Side chains at the interface of a dehydrogenase minibinder

The surface that the binder covered on its target, a dehydrogenase from Gammaproteobacteria, was built mostly from helices, with exposed loop backbone and a mix of aromatic, aliphatic and acidic side chains. The binder was a helical miniprotein of 63 residues. All structures and outcomes described here were predicted computationally, and none was tested in the laboratory.

Target sequence, possibly a single domain of the enzyme: MKDRFEYHWQLFQNFDATLEAFLKQTPDHDPQSCAETLSLLEETREAMTARAHYPEKGQMLLSRMVAHFPAFTPHVQRDLFWFFGGDCLHFLADDEIEKFQVLEERYYDSGEQADYGDLRAQVFGMH

Starting binder sequence: SEEEEVWAWMAESLEGLARRHEREAREAGGEPSPAERERIAELGRYLERLRERVEDIRERARR

Here is the predicted structure of the unmutated complex.
């Protein structure tokens, strides 16, 4: 059973590890851009751990990553663009936005009793 | 509440997306296509529902 935050926390942990590895392994990256992105990744990790201010930090992190390291973008779970929100929503297709809207409505209409991952699978499996 | 914060942030985020769509149409030198206009309207309808949810939550909290 995963609530909304725990579901996205697990996605974020995978994103955190893979982005960090990507930034440290690629010698062609600008060192300053890498350092700034790694710093913002650490700030976002702290915000997620504290469950405070993470949407603003996360959307800043994702926007910077897309702008400076677009080759990594296809590796990011779409759910994180939705979860952090803000300016990141423009990276999502219209049908993705509709499905995420349905997912969130179903979750909160259940009184937060449903397994978030199960709802996500149901909504995105619909045609 | 957490739910209120989620809906409020999402409403703010979708409002920004709608404004972004409007800017992009203007930068293309024309008016939004019928399809673009419908997308903006759909976002607007969803935004209204989100704002109603937030107000409903806030009203219950005041009781």
């Amino acid at each position: 059973m995963k609530d909304r935050f725990e579901y996205h926390w697990q996605l974020f942990q995978n994103f955190d590890a893979t982005l960090e590895a990507f930034l440290k392994q690629t010698p062609d990256h600008d060192p300053q851009s890498c350092a700034e992105t790694l710093s913002l990744l650490e700030e976002t990790r702290e915000a997620m751990t504290a469950r405070a201010h993470y949407p603003e930090k996360g959307q800043m992190l994702l926007s910077r990553m897309v702008a400076h390291f677009p080759a990594f973008t296809p590796h990011v779970q779409r759910d994180l663009f939705w979860f952090f929100g803000g300016d990141c929503l423009h990276f999502l297709a219209d049908d993705e936005i509709e499905k995420f809207q349905v997912l969130e409505e179903r979750y909160y209409d259940s009184g937060e009793q449903a397994d978030y991952g199960d709802l996500r699978a149901q909504v995105f499996g619909m045609h | 509440s957490e739910e209120e914060e989620v809906w409020a942030w999402m409403a703010e985020s979708l409002e920004g997306l709608a404004r972004r769509h409007e800017r992009e149409a203007r930068e293309a030198g024309g008016e939004p296509s019928p399809a673009e206009r419908e997308r903006i309207a759909e976002l607007g309808r969803y935004l209204e529902r989100l704002r109603e949810r937030v107000e409903d939550i806030r009203e219950r909290a005041r009781r």

Each variant carried one mutation and was compared with the reference, the best design up to that point. A mutation was kept only if its variant became the new reference.

S13D put a negative charge in the binder's first helix, where Ser13 had touched target Gly86 and Leu89 and hydrogen-bonded to the Gly86 backbone. The variant ranked far lower and could not be placed reliably on the target. Aspartate was probably too large, or too costly to strip of water, so close to the loop.

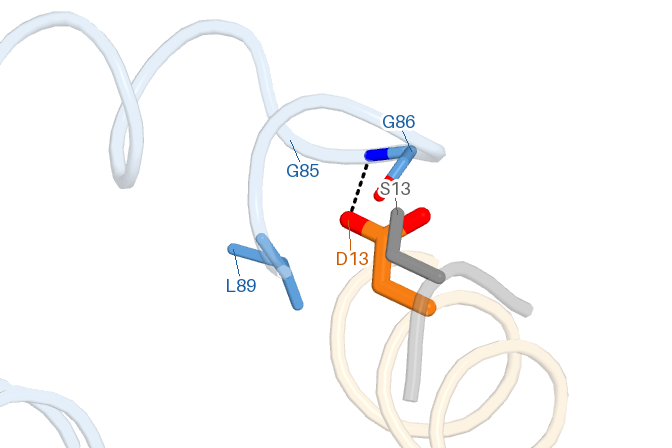
S13D near target Gly85, Gly86 and Leu89, with the old side chain in gray, the new one in orange and target residues in blue. Only one of the repeated predictions is pictured each time, with dashes for its possible hydrogen bonds; only those that persist from model to model count as bonds in the text.

S13H replaced the same serine, and its hydrogen bond to target Gly86, with a polar ring. Predicted binding was far weaker, again with no dependable binding geometry. Histidine can also form hydrogen bonds, which suggested that fit mattered as well as polarity.

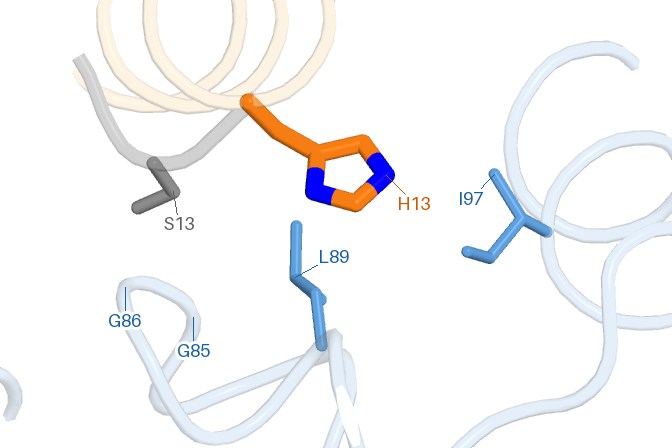
S13H beside target Gly85, Gly86, Leu89 and Ile97.

W7P exchanged binder Trp7, which lay against target Glu104, Glu105 and Tyr108, for proline. This variant came out far behind in the prediction, and its placement was uncertain. Besides removing a broad ring, proline lacks a backbone amide hydrogen and likely disturbed the helix.

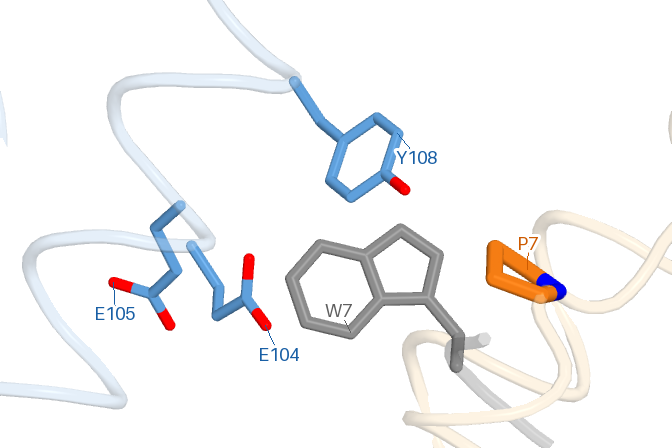
W7P laid onto the reference pose, near target Glu104, Glu105 and Tyr108.

S13L placed a hydrophobic side chain where binder Ser13 met target Gly86 and Leu89. It was predicted to bind far more weakly, and no trustworthy complex emerged. Charged, aromatic and aliphatic replacements had fared alike, so the site probably had room only for something small.

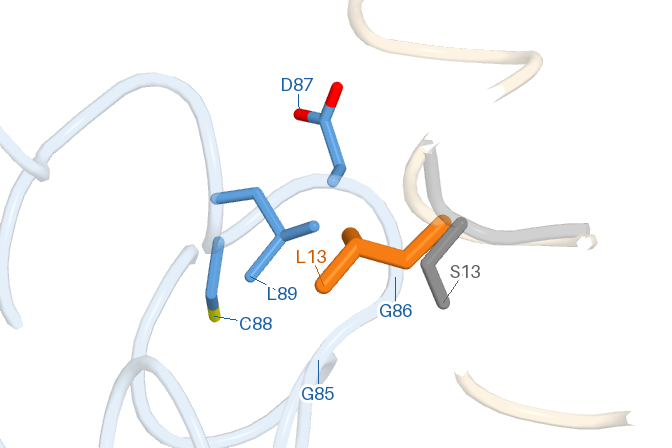
S13L laid onto the reference pose, beside target residues Gly85 to Leu89.

W9L shortened binder Trp9, which touched target Pro55, Glu56 and Gly86 and hydrogen-bonded to the Phe84 backbone. The ranking hardly moved, and tryptophan stayed. Leu9 touched only Pro55, and binder Arg20 lost its salt bridge to target Asp87. The contacts did not explain why these losses were tolerated.

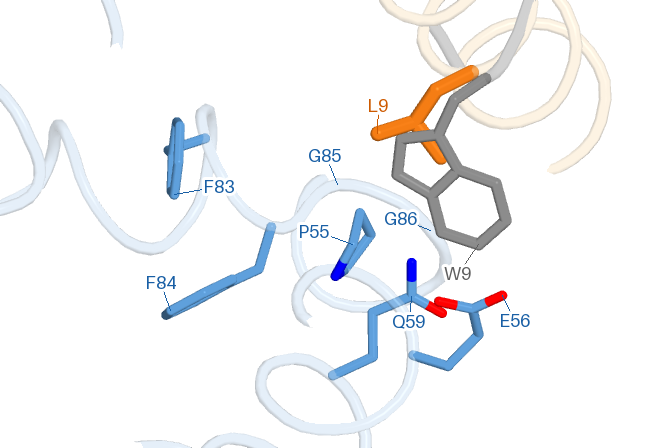
W9L with target Pro55, Glu56, Phe84 and Gly86.

V6Y enlarged binder Val6, a first-helix residue resting on target Arg4 and Tyr108. The variant ranked higher and became the reference. Tyr6 nestled against target Arg4, Tyr54, Pro55 and Phe83, with hydrogen bonds to Arg4 and the Phe83 backbone. Binder Glu2 also reached target Arg51 and Tyr54, although binder Glu3 and Trp7 gave up some packing. The tyrosine plausibly filled space that valine could not, while adding a polar anchor.

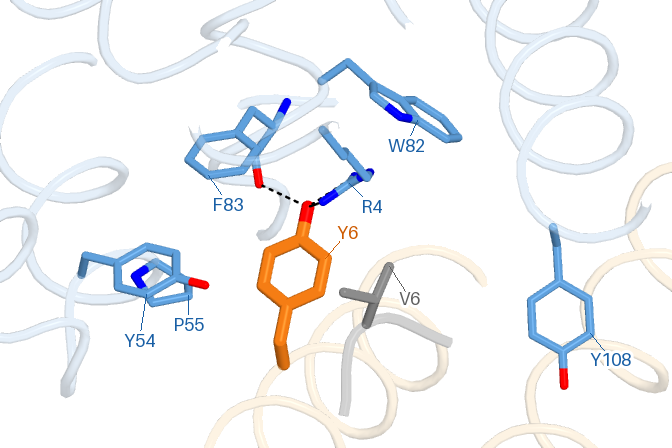
V6Y among target Arg4, Tyr54, Pro55 and Phe83.

L50F altered the binder's second helix at Leu50, which had no persistent contact with the target. Predicted binding was stronger, and the mutation joined V6Y in the reference. Phe50 reached target Trp82, and this aromatic pairing probably helped. Elsewhere, binder Asp56 gained a hydrogen bond to target Tyr108, and binder Glu2 shifted from target Arg51 and Tyr54 to Ala52.

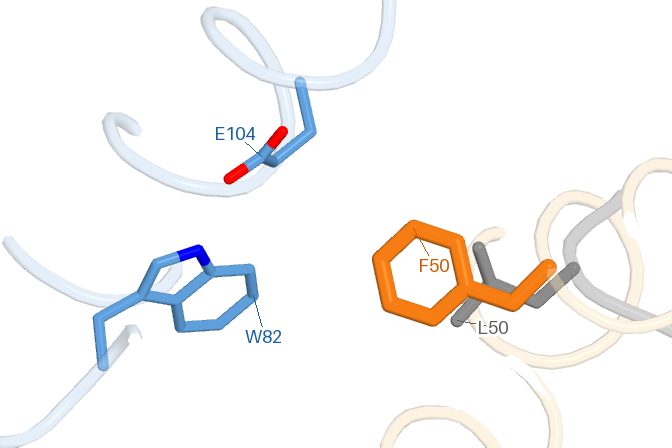
L50F beside target Trp82 and Glu104.

E2D trimmed binder Glu2, then touching target Ala52, without changing its charge. The variant finished level with the reference and was set aside. Asp2 kept the Ala52 contact, suggesting that side-chain length mattered little here.

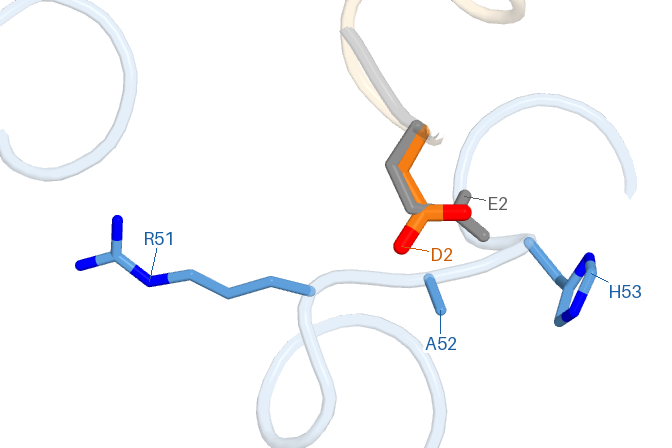
E2D near target Arg51, Ala52 and His53.

F50M swapped the binder ring lying on target Trp82 for a flexible chain. The variant fell far behind in the prediction. Met50, like the earlier leucine, made no lasting target contact. Hydrophobicity alone seemed insufficient, and the flat, rigid shape of phenylalanine was the likelier requirement.

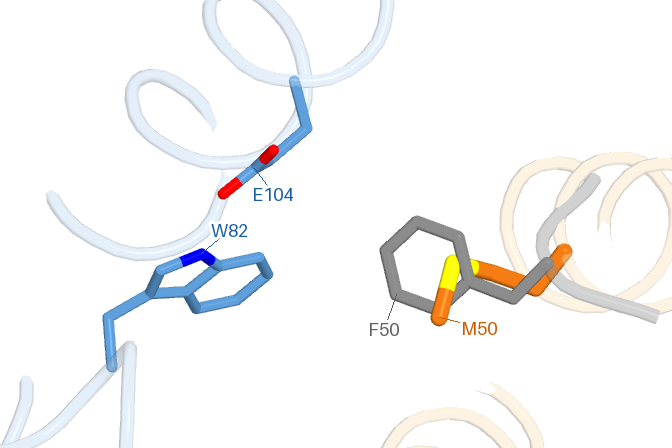
F50M with target Trp82 and Glu104.

E3W replaced binder Glu3, which sat near the like charge of target Glu112. The result was weaker predicted binding. Trp3 only grazed target Arg4, Phe5, Arg51 and Tyr54, and among other shifts, binder Leu14 left target Trp82. Any relief of repulsion was perhaps outweighed by a bulky ring with nowhere to settle.

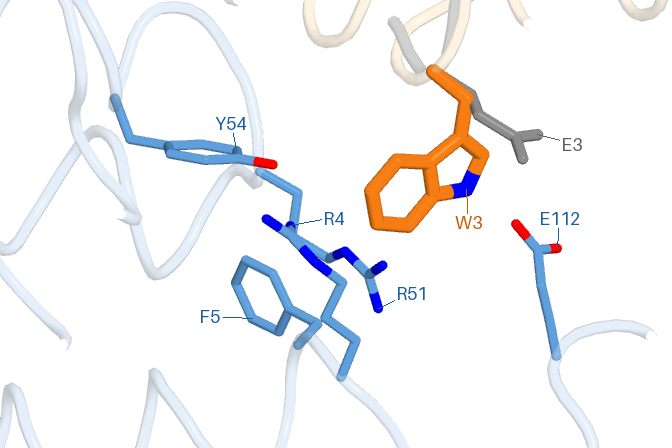
E3W with target Arg4, Phe5, Arg51, Tyr54 and Glu112.

L47A cut back binder Leu47, a second-helix residue without a stable target contact. This variant came out ahead in the prediction and became the reference. Ala47 did not engage the target either, but binder Ser13, Leu14 and Tyr46 gained packing on target Gly86, Leu89 and Ile97, respectively. The effect was presumably indirect, perhaps through the way the helices settled together.

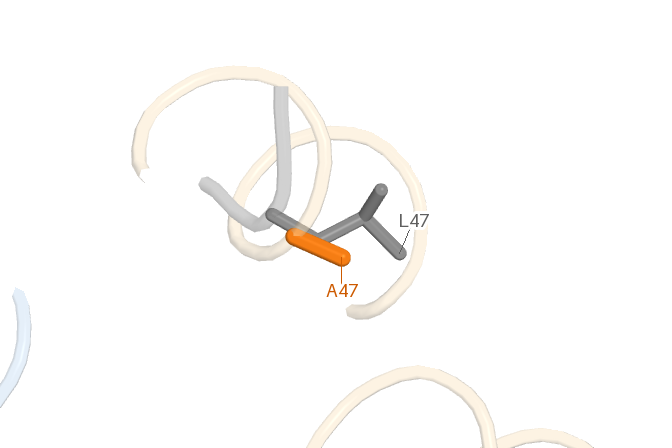
L47A, with no target residue near enough to be drawn.

Y46R introduced a positive charge where binder Tyr46 lay across target Ile97 and Gln101. It ranked far lower. Arg46 touched target Glu98 and hydrogen-bonded to Gln101, but both it and binder Leu17 lost contact with Ile97. New polar interactions apparently could not make up for the lost hydrophobic packing.

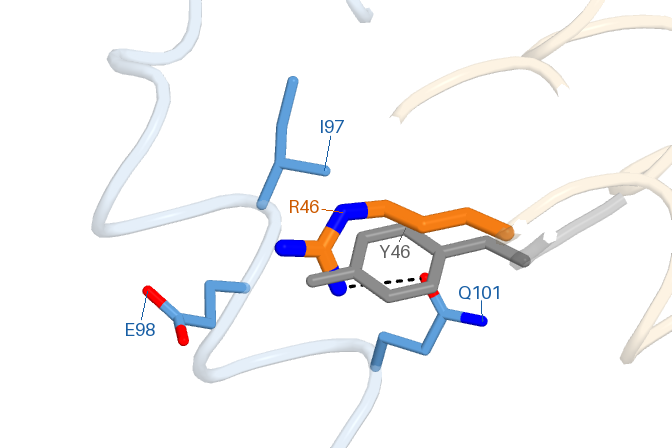
Y46R beside target Ile97, Glu98 and Gln101.

E2R reversed the charge of binder Glu2, which by then only brushed target Arg51 and Ala52. Predicted binding was essentially unchanged, so the reference stood. Arg2 rested on Ala52, and tolerance of either charge pointed to a peripheral position.

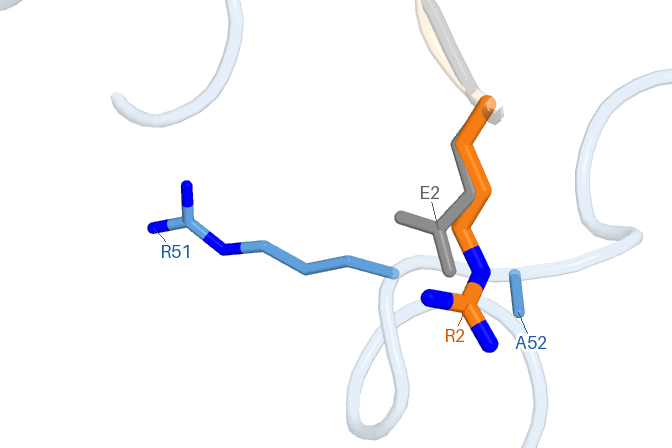
E2R near target Arg51 and Ala52.

R53Y changed binder Arg53, which leaned on target Tyr108 and hydrogen-bonded to the Glu104 backbone. The variant ranked about the same and was not kept. Tyr53 lost the hydrogen bond but still met Tyr108, so that packing may have been enough.

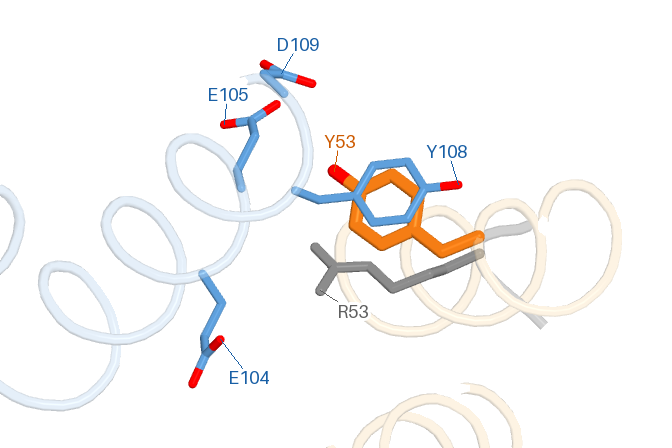
R53Y with target Glu104, Glu105, Tyr108 and Asp109.

W9L was then made in the current reference, where binder Trp9 spanned target Pro55, Glu56, Gln59, Gly85 and Gly86 and hydrogen-bonded to the Phe84 backbone. It was predicted to bind more weakly. Leu9 again retained only Pro55, while binder Tyr6 lost its hydrogen bond to target Arg4 and its packing on Tyr54 and Pro55, bonding instead to Trp82 and Glu104. Trp9 may have held Tyr6 in place, which would explain why the same mutation had been neutral beside Val6.

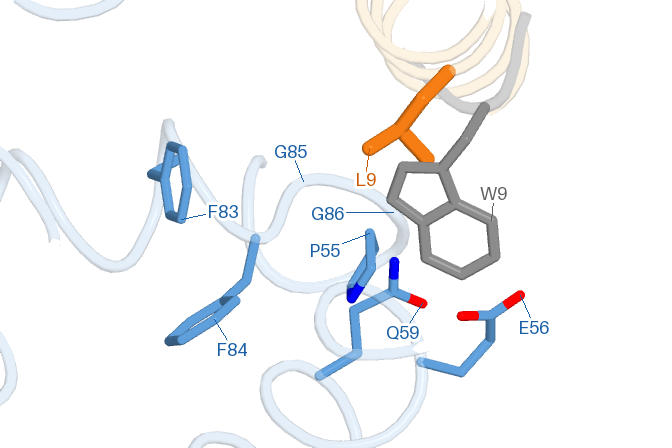
W9L near target Pro55, Glu56, Gln59 and Phe84 to Gly86.

R49E reversed the charge of binder Arg49, the salt-bridge partner of target Glu105. The prediction showed little difference, and arginine was retained. Glu49 still touched Glu105 despite their like charges, so the bridge probably contributed little, as is common for exposed ion pairs.

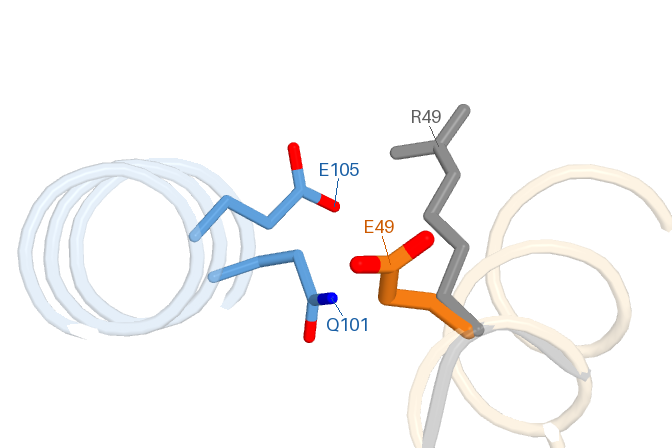
R49E beside target Gln101 and Glu105.

E3K put a positive charge at binder Glu3, close to target Glu112. The variant ranked alongside the reference and did not replace it. Lys3 formed a salt bridge with Glu112, but water may have screened the attraction at this edge of the interface.

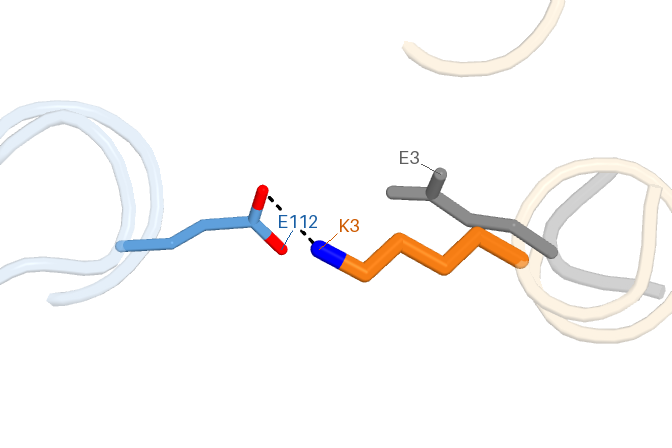
E3K next to target Glu112.

The best design overall was V6Y+L47A+L50F, which ranked far higher than the start and had a confidently predicted interface.

Final binder sequence: SEEEEYWAWMAESLEGLARRHEREAREAGGEPSPAERERIAELGRYAERFRERVEDIRERARR

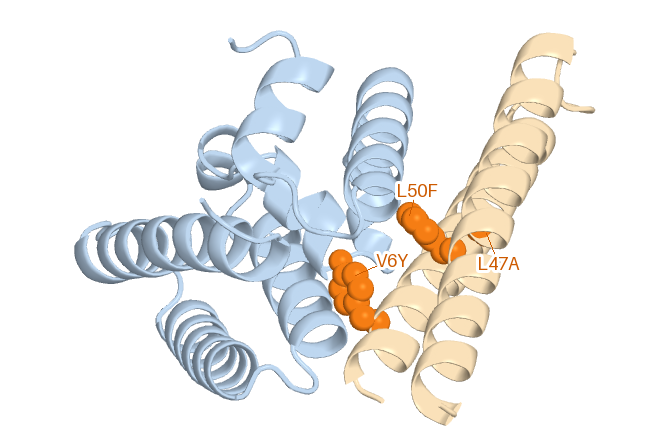
The whole final complex, with the target in pale blue, the binder in pale orange and the side chains that differ from the start as orange spheres.

For this target, the predictions favored aromatic anchors on both contacting helices of the binder. On the first, Tyr6 supplied a ring and hydrogen bonds at target Arg4 and Phe83, and Trp9 spread from target Pro55 to the Gly86 loop. On the second, Tyr46 covered target Ile97 and Gln101, and Phe50 met target Trp82. Small residues were preferred at binder position 13, where serine fitted against the target backbone, and at position 47, away from direct contact. Binder Met10, Leu14 and Leu17 added hydrophobic packing, though they were never varied.

The predictions argued against larger side chains at binder position 13, proline at 7, tryptophan at 3, arginine at 46, aliphatic or flexible chains at 50, and leucine at 9 once Tyr6 was present. Charge changes at binder positions 2, 49 and 53, or lysine at 3, made little difference, so well-fitted packing was favored over additional salt bridges.